Our target was the HTH TFE/IIEalpha-type domain of transcription factor E from Staphylothermus marinus: MYGEKAKKVLLHIIRSGGIVAEETLGKDIGMKSNEARKILQQLADEAILRYKTGRVGDKTLHLWILNIDQIE

We started from this antibody Fv, its heavy chain (HC) and light chain (LC) each numbered sequentially: VH: QVQLVQSGAEVKKPGASVKVSCKGSGYTFTDYAIHWVRQAPGQRLEWIGEIDGYYGIRKYNQKFKGRVTLTVDISASTAYMELSSLRSEDTAVYYCARDAFSENAFYFDIWGQGTLVTVSS VL: DVVMTQSPLSLPVTPGEPASISCRSSQSLNRFERYTPLNWYLQKPGQSPQLLIYGVSNRASGVPDRFSGSGSGTDFTLKISRVEAEDVGVYYCMQDLTPPLTFGQGTKVEIK

Predicted structure:
Amino acid sequence: MYGEKAKKVLLHIIRSGGIVAEETLGKDIGMKSNEARKILQQLADEAILRYKTGRVGDKTLHLWILNIDQIE
Amino acid sequence: QVQLVQSGAEVKKPGASVKVSCKGSGYTFTDYAIHWVRQAPGQRLEWIGEIDGYYGIRKYNQKFKGRVTLTVDISASTAYMELSSLRSEDTAVYYCARDAFSENAFYFDIWGQGTLVTVSS
Amino acid sequence: DVVMTQSPLSLPVTPGEPASISCRSSQSLNRFERYTPLNWYLQKPGQSPQLLIYGVSNRASGVPDRFSGSGSGTDFTLKISRVEAEDVGVYYCMQDLTPPLTFGQGTKVEIK
């Protein structure tokens, strides 16, 4: 069961091309970082998202990727 | 230098389990996921699963559902793949690979040397 | 599962000649236009796989510019403009759009 905040997160990921960085998501949709993180983990627990860590330059990004099979 | 070093070859009987280790060095282990891929003799590469070193999130190929367990020991910079209820068709070289990201794509940039697991009666 | 199909499966070549390997996916990999997760790996005899091309067309570090990748949707191509002896091995395409991650059958490139 997904609340309005989870819908907001999911729609933003879809609009962003299927990948978002945890580090910028909260600012992009006006949500506190801890709250955004909980929603991302919940969506991944239900296999709606897939998580990957990536290193870009000196930064580690925590990337969340839309799982096509679970949307269809 | 960045490398993944795997444990040595194993010979097992059907019904047994095997646990292969993959030690990362030369990089921050928790910055990358580790994937496991196998290759039976003369066959294509087959993805087994992945485990993230930061959140510990696991994903498995459903072909191996119930038989594979992926774990990490962050303090040892080591990932493990355990495959149970072994069958002869599990005979393969098992690879670990580091998952990297650039240009909006993920790819395996560093591979372990491979671990031959032979299952025979 | 997304099925990846390569052709040809065997590709004998003369050094200096071009080579072209096709990879077709059972569903579009362009679902997210900013994310096209089609990669190419080379497995040289007796070695682990190594990355050649990621994200359709990006060469990995140290990969010569005689290797190029192209394609979209369900159809992708790896080209070697002038094959060298060191290019022998099995070439695999791989999709990372959706688990399970899947590889093509491989294309064995060898010198004739």
């Amino acid at each position: 069961m997904y609340g309005e905040k989870a819908k907001k997160v999911l729609l933003h990921i879809i609009r962003s091309g299927g990948i978002v960085a945890e580090e910028t998501l909260g600012k992009d949709i006006g949500m506190k970082s801890n709250e955004a993180r909980k929603i991302l983990q919940q969506l991944a627990d239900e296999a709606i998202l897939r998580y990957k860590t990536g290193r870009v330059g000196d930064k580690t990004l925590h990337l969340w990727i839309l799982n096509i099979d679970q949307i269809e | 230098q960045v490398q993944l070093v795997q444990s040595g070859a194993e010979v097992k009987k059907p019904g047994a389990s095997v646990k292969v280790s993959c030690k990362g060095s030369g990089y921050t282990f928790t910055d990358y996921a580790i994937h496991w891929v196998r290759q039976a003799p003369g066959q294509r590469l087959e993805w087994i699963g992945e485990i993230d070193g930061y959140y510990g999130i696991r994903k498995y190929n459903q072909k191996f559902k119930g038989r594979v367990t992926l774990t990490v020991d962050i303090s040892a910079s080591t990932a493990y793949m355990e495959l149970s209820s072994l069958r002869s068709e599990d005979t393969a070289v098992y690879y670990c690979a580091r998952d990297a990201f650039s240009e909006n794509a993920f790819y395996f940039d560093i591979w372990g040397q491979g671990t031959l697991v032979t299952v025979s009666s | 599962d997304v099925v990846m199909t390569q052709s040809p499966l065997s590709l004998p070549v003369t050094p200096g000649e071009p080579a072209s390997i096709s990879c077709r996916s059972s569903q579009s990999l362009n679902r997210f236009e900013r994310y096209t997760p089609l990669n190419w790996y080379l497995q040289k005899p007796g070695q682990s796989p190594q990355l050649l091309i990621y994200g359709v067309s990006n060469r990995a570090s140290g990969v010569p510019d005689r290797f190029s990748g192209s394609g979209s949707g369900t159809d992708f191509t790896l080209k070697i403009s002038r094959v060298e002896a060191e290019d022998v091995g099995v070439y695999y395409c791989m999709q990372d759009l959706t688990p399970p991650l899947t590889f093509g059958q491989g294309t064995k490139v060898e010198i004739k």

No experiment stood behind these structures or binding outcomes; all were predictions.

In round one we tried LC F32D and LC T98V. The starting antibody had no reliable pose, so we could not say what the old residues touched. After these mutations, it likely bound as before. LC D32 only grazed target G17, and LC V98 grazed target R50 and D69, apparently too little to matter. The starting sequence remained our working design.

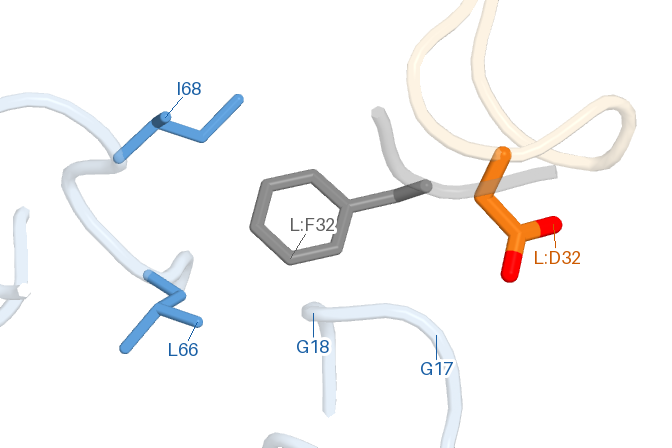
LC F32D near target G17, G18, L66 and I68, with the old side chain gray, the new one orange and target residues blue. In every panel, a dashed line is a polar contact in that particular model; the description keeps to bonds found in a majority of the models.

Round two brought LC R31P, F32G and N58R, again with no known contacts to give up. This version roughly matched the working design in predicted binding. It found no settled pose either, leaving no chemistry to interpret, and we set it aside.

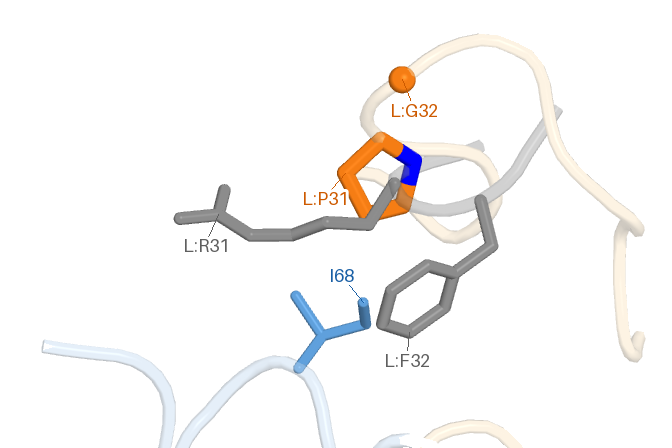
LC F32G and R31P near target I68, with the old binder laid onto the new pose.

Round three paired LC F32G with LC L97R, both at positions still unplaced on the target. The predicted outcome was essentially no change in affinity. The pose stayed uncertain, and neither mutation was kept.

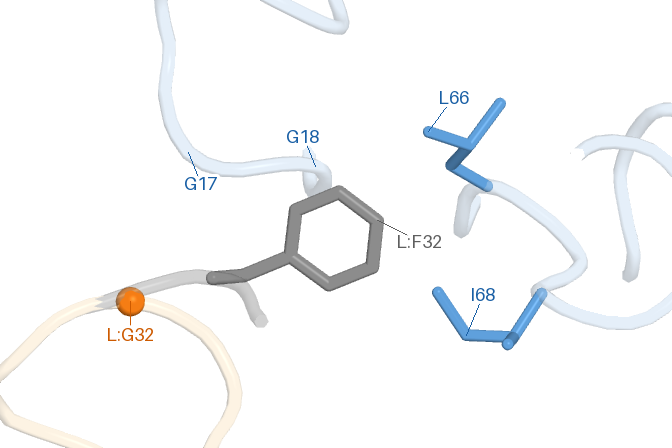
LC F32G beside target G17, G18, L66 and I68.

Round four took us to HC Y55R and F101Y, in the second and third heavy-chain binding loops, where the old rings had no established partners. With these in place, the working design was slightly outperformed in the prediction, and we kept both. Now we had a pose. HC R55 formed a salt bridge with target E22 and rested on target Y51, although the positive target R37 was close by. HC Y101 lay against target V56 and L63. The charge pair may have helped locate the antibody, but we could not divide the credit.

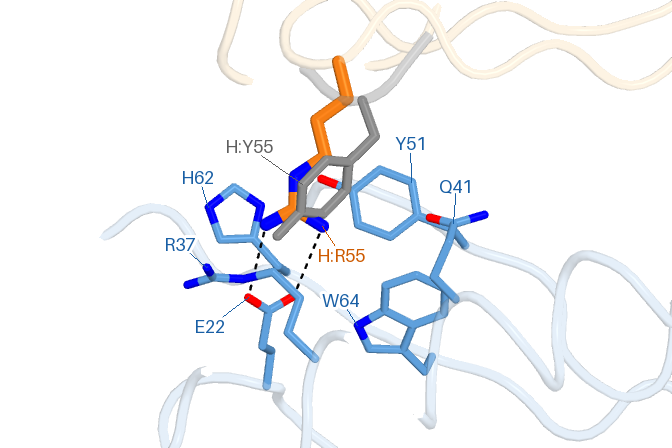
HC Y55R among target E22, R37, Y51 and H62.

Round five was HC Y54E and D99E. The tyrosine had leaned on target H62, and the aspartate had made a salt bridge with target K52. The prediction: a better binder, which became the working design. HC E54 hydrogen-bonded to target H62, and HC E99 preserved the bridge. Meanwhile HC E50 switched its own salt bridge from target R50 to K52. Together, the glutamates plausibly offered a better polar fit to these target strands.

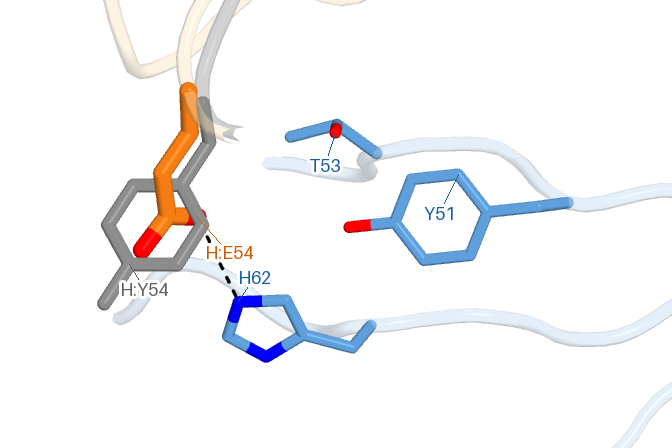
HC Y54E beside target Y51, T53 and H62.

In round six came LC F32M and D96L. The phenylalanine had touched target G17, L66 and I68, while the aspartate had bridged target R50 and K52. After this pair, the antibody likely bound far more loosely, so we discarded it. It no longer held a dependable pose. Leucine cannot balance those positive charges, which made it the natural suspect, though it was not tested alone.

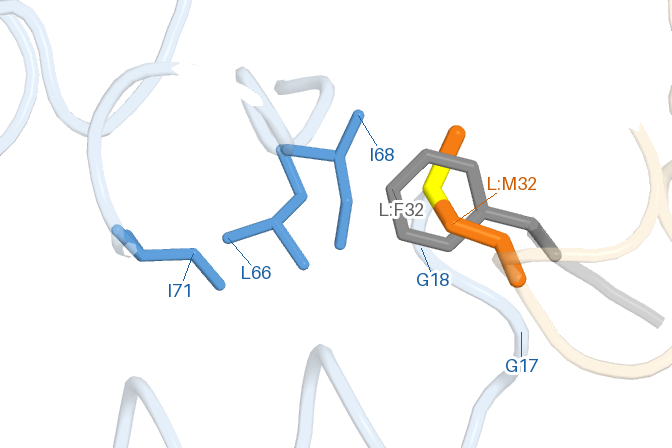
LC F32M near target G17, L66 and I68.

Round seven combined HC R55H with LC P99H. The arginine had paired with target E22 and lain against target Y51 and H62; the proline had rested on target R50. This variant fell far short of the working design in predicted binding and was dropped. Again the pose became uncertain. Histidine, shorter and mostly neutral, probably could not replace arginine's salt bridge, and losing the rigid proline may also have hurt.

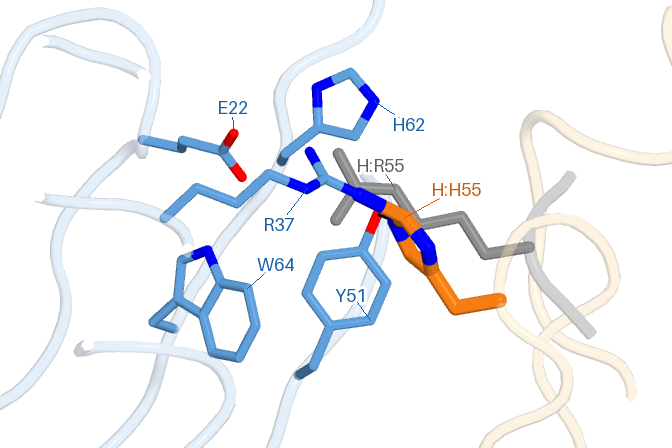
HC R55H among target E22, R37, Y51 and H62.

Round eight was HC I57M and LC E33L. The isoleucine had touched target Y51, and the glutamate had no lasting partner. The predicted outcome was a gain of affinity, and both went forward. HC M57 reached target Q41 and W64 as well as Y51, LC L33 settled against target G18 and I68, and the LC R34 backbone bonded to that of target G17. A flexible methionine and an uncharged leucine seemed to suit these largely nonpolar patches.

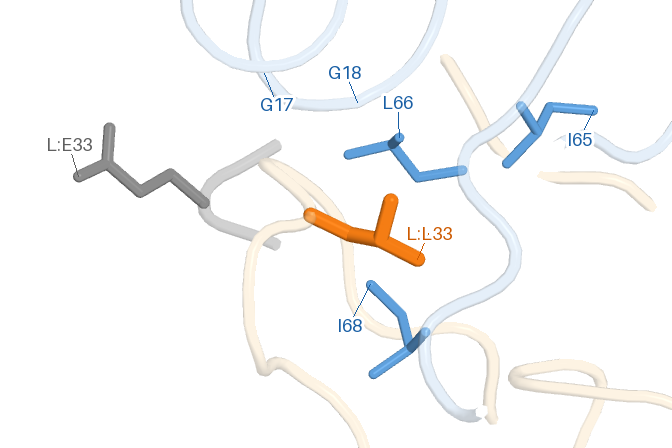
LC E33L near target G18, I65 and I68, with the old binder laid onto the new pose.

Round nine repeated LC F32D and T98V. By now the phenylalanine lay on target I68, while the threonine hydrogen-bonded to target N67 and touched target D69. Had we adopted this pair, we would have given up a far better predicted binder. LC D32 merely brushed target G17, LC V98 lacked the hydrogen bond, and LC L33 lost its hold on target G18 and I68. A charge beside that nonpolar patch may have displaced the loop. In round one, presumably, there had been no settled interface to spoil.

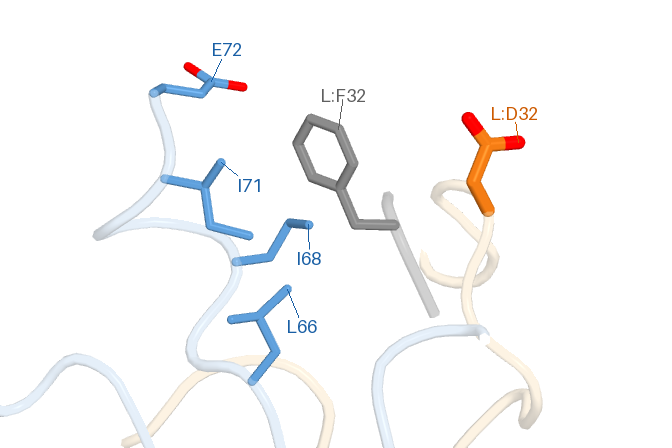
LC F32D near target L66, I68, I71 and E72.

Round ten tried HC T30M and LC F32S, replacing a threonine that skimmed target T53 and the same ring on target I68. The prediction: about the same binding, so the working design stood. HC M30 found no steady partner, while LC S32 still touched target I68 and LC L33 gained target I65. The large ring appeared dispensable.

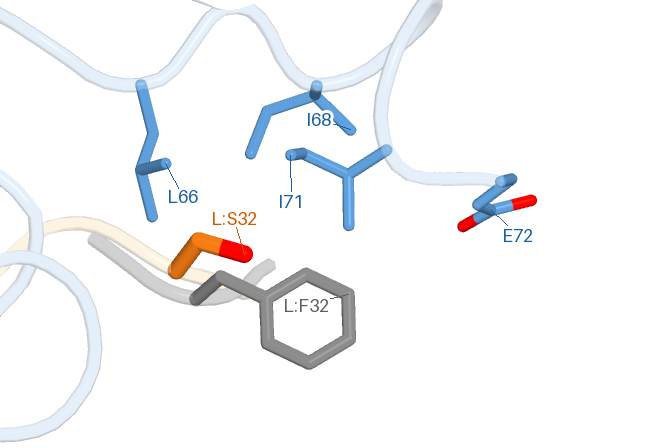
LC F32S beside target L66, I68, I71 and E72.

Round eleven introduced HC E99Y and Y101V. The glutamate had bridged target K52, and the tyrosine had covered target I19, G54, V56 and L63. After these mutations, the antibody likely bound much more weakly, and we kept neither. Both new residues touched target K52, but the salt bridge from HC 99 was gone, and of the tyrosine's partners HC V101 retained only target L63. Lost charge pairing and shorter reach could both have contributed.

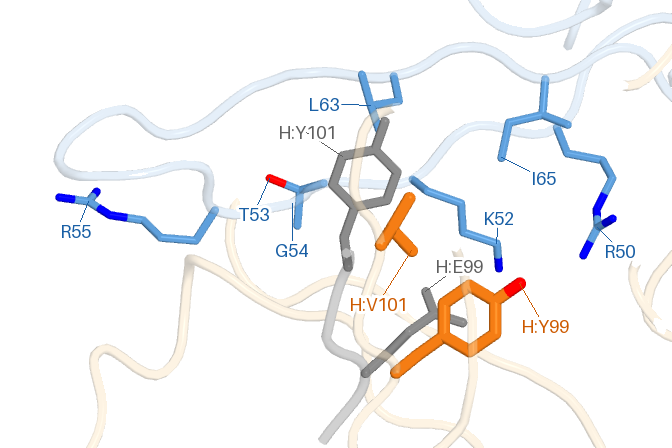
HC Y101V and E99Y near target K52, G54 and L63.

Round twelve was HC E54S and Y101L, changing the hydrogen-bond partner of target H62 and that same broadly packed tyrosine. This version about equalled the working design in modelled binding and was not adopted. HC S54 made only glancing contacts, but HC L101 lay along target K52, T53, G54 and L63. Apparently neither old side chain was essential, although opposing effects might have cancelled.

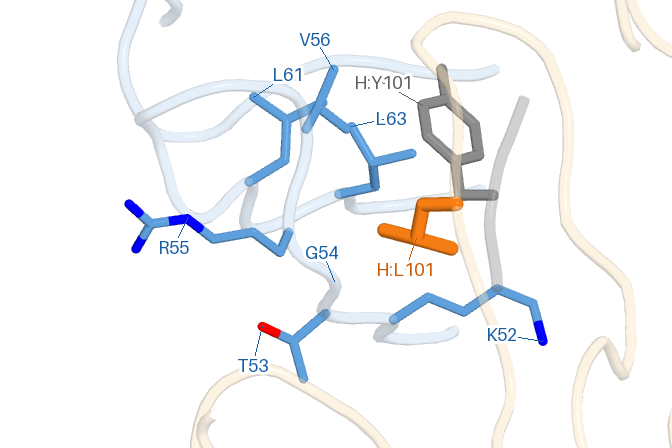
HC Y101L against target K52, T53, G54, V56 and L63.

Round thirteen combined HC G53P with LC F32G and T98I. The glycine had no regular target contact, the phenylalanine touched target I68, and the threonine engaged target N67 and D69. With these mutations, the working design was narrowly surpassed in predicted binding, so all three stayed. HC P53 remained off the target, LC G32 scarcely reached it, and LC I98 rested on target D69. Their neighbours were more telling: LC L33 gained target I65, and LC R34 bonded to the backbone of target I19. Perhaps glycine let that loop settle, though no mutation was isolated.

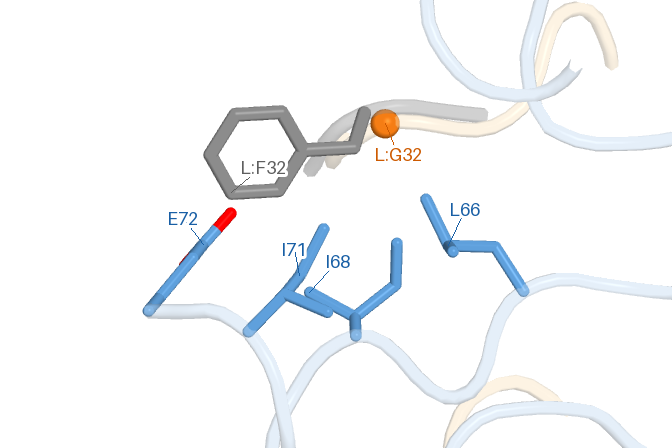
LC F32G near target L66, I68, I71 and E72.

Round fourteen restored two starting residues through HC R55Y and Y101F. The arginine had bridged target E22, and the tyrosine had covered target G54, V56 and L63. If we made that exchange, the prediction said, the working design would be much the better binder, so it stood. The variant had no reliable pose. As in round four, the pair seemed to anchor the antibody, plausibly through the salt bridge.

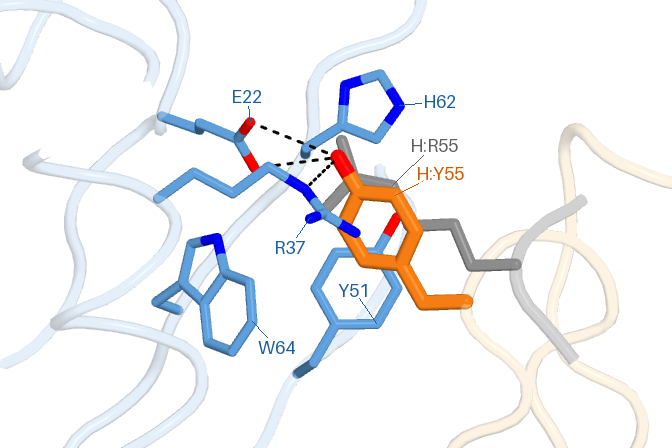
HC R55Y among target E22, R37, Y51 and H62.

Round fifteen was HC D31Y and F106W. The aspartate had a salt bridge to the target's R55 and a hydrogen bond to its T60; the phenylalanine sat on target K52, L63 and I65. The prediction: a better binder, and our new working design. HC Y31 gave up those polar bonds but still lay against target R55. HC W106 kept the old packing, added target I19 and hydrogen-bonded to the backbone of target T53. Tryptophan's larger ring and its NH offered a likely explanation, though the tyrosine may have helped.

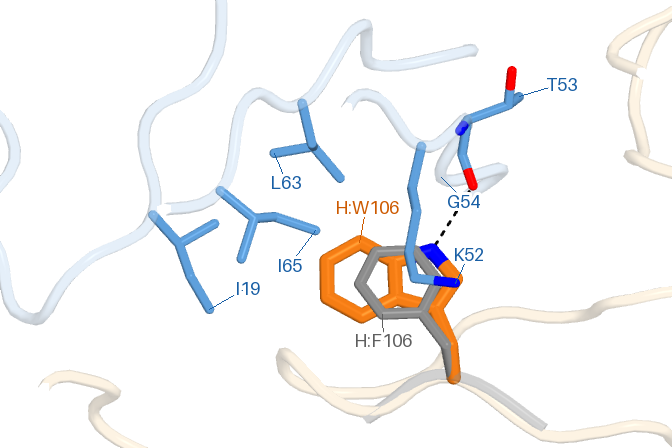
HC F106W against target I19, K52, T53, L63 and I65.

Round sixteen tried HC R55Y and W106F, replacing the partners of target E22 and the target T53 backbone. After these mutations, the antibody likely bound far more loosely, and we left them behind. HC Y55 still hydrogen-bonded to target E22, and HC F106 still covered target I19, K52, L63 and I65. But the salt bridge and the backbone bond had vanished, suggesting that packing could not make up for them.

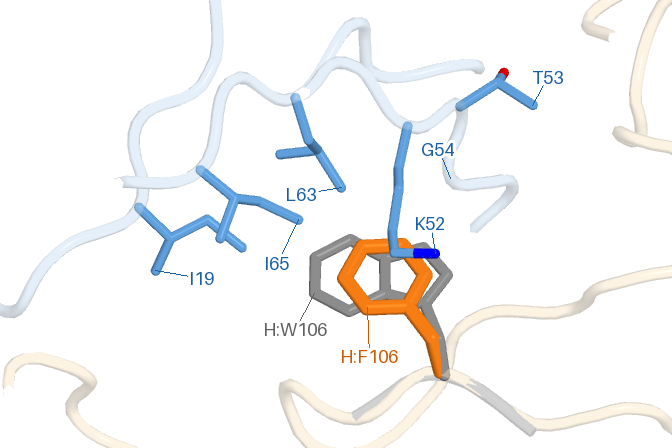
HC W106F against target I19, K52, T53, L63 and I65.

The best design was therefore that of round fifteen, confidently posed and predicted to bind far better than the start. It carried HC D31Y, G53P, Y54E, Y55R, I57M, D99E, F101Y and F106W, with LC F32G, E33L and T98I: VH: QVQLVQSGAEVKKPGASVKVSCKGSGYTFTYYAIHWVRQAPGQRLEWIGEIDPERGMRKYNQKFKGRVTLTVDISASTAYMELSSLRSEDTAVYYCAREAYSENAWYFDIWGQGTLVTVSS VL: DVVMTQSPLSLPVTPGEPASISCRSSQSLNRGLRYTPLNWYLQKPGQSPQLLIYGVSNRASGVPDRFSGSGSGTDFTLKISRVEAEDVGVYYCMQDLIPPLTFGQGTKVEIK

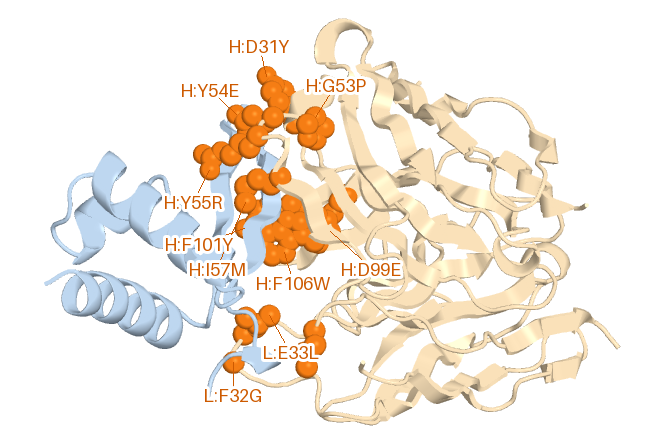
The whole final complex, with the target pale blue, the binder pale orange and side chains that differ from the start as orange spheres.

So what did this target want? The predictions favored complementary charges: arginine at HC 55 for target E22, and acids at HC 99 for target K52 and at LC 96 for target R50 and K52. Around these they favored broad packing, with tryptophan at HC 106 also bonding to the target backbone, methionine at HC 57 on target Y51 and W64, and tyrosine or perhaps leucine at HC 101. In the first light-chain loop, they favored leucine at LC 33 on target I65 and I68, with LC R34 holding the target backbone and a small neutral residue sufficing at LC 32.

They disfavored aspartate at LC 32 once that loop had docked, and every combination that removed the charge at HC 55, HC 99 or LC 96. Because the mutations always came in groups, each single-position preference remained an inference.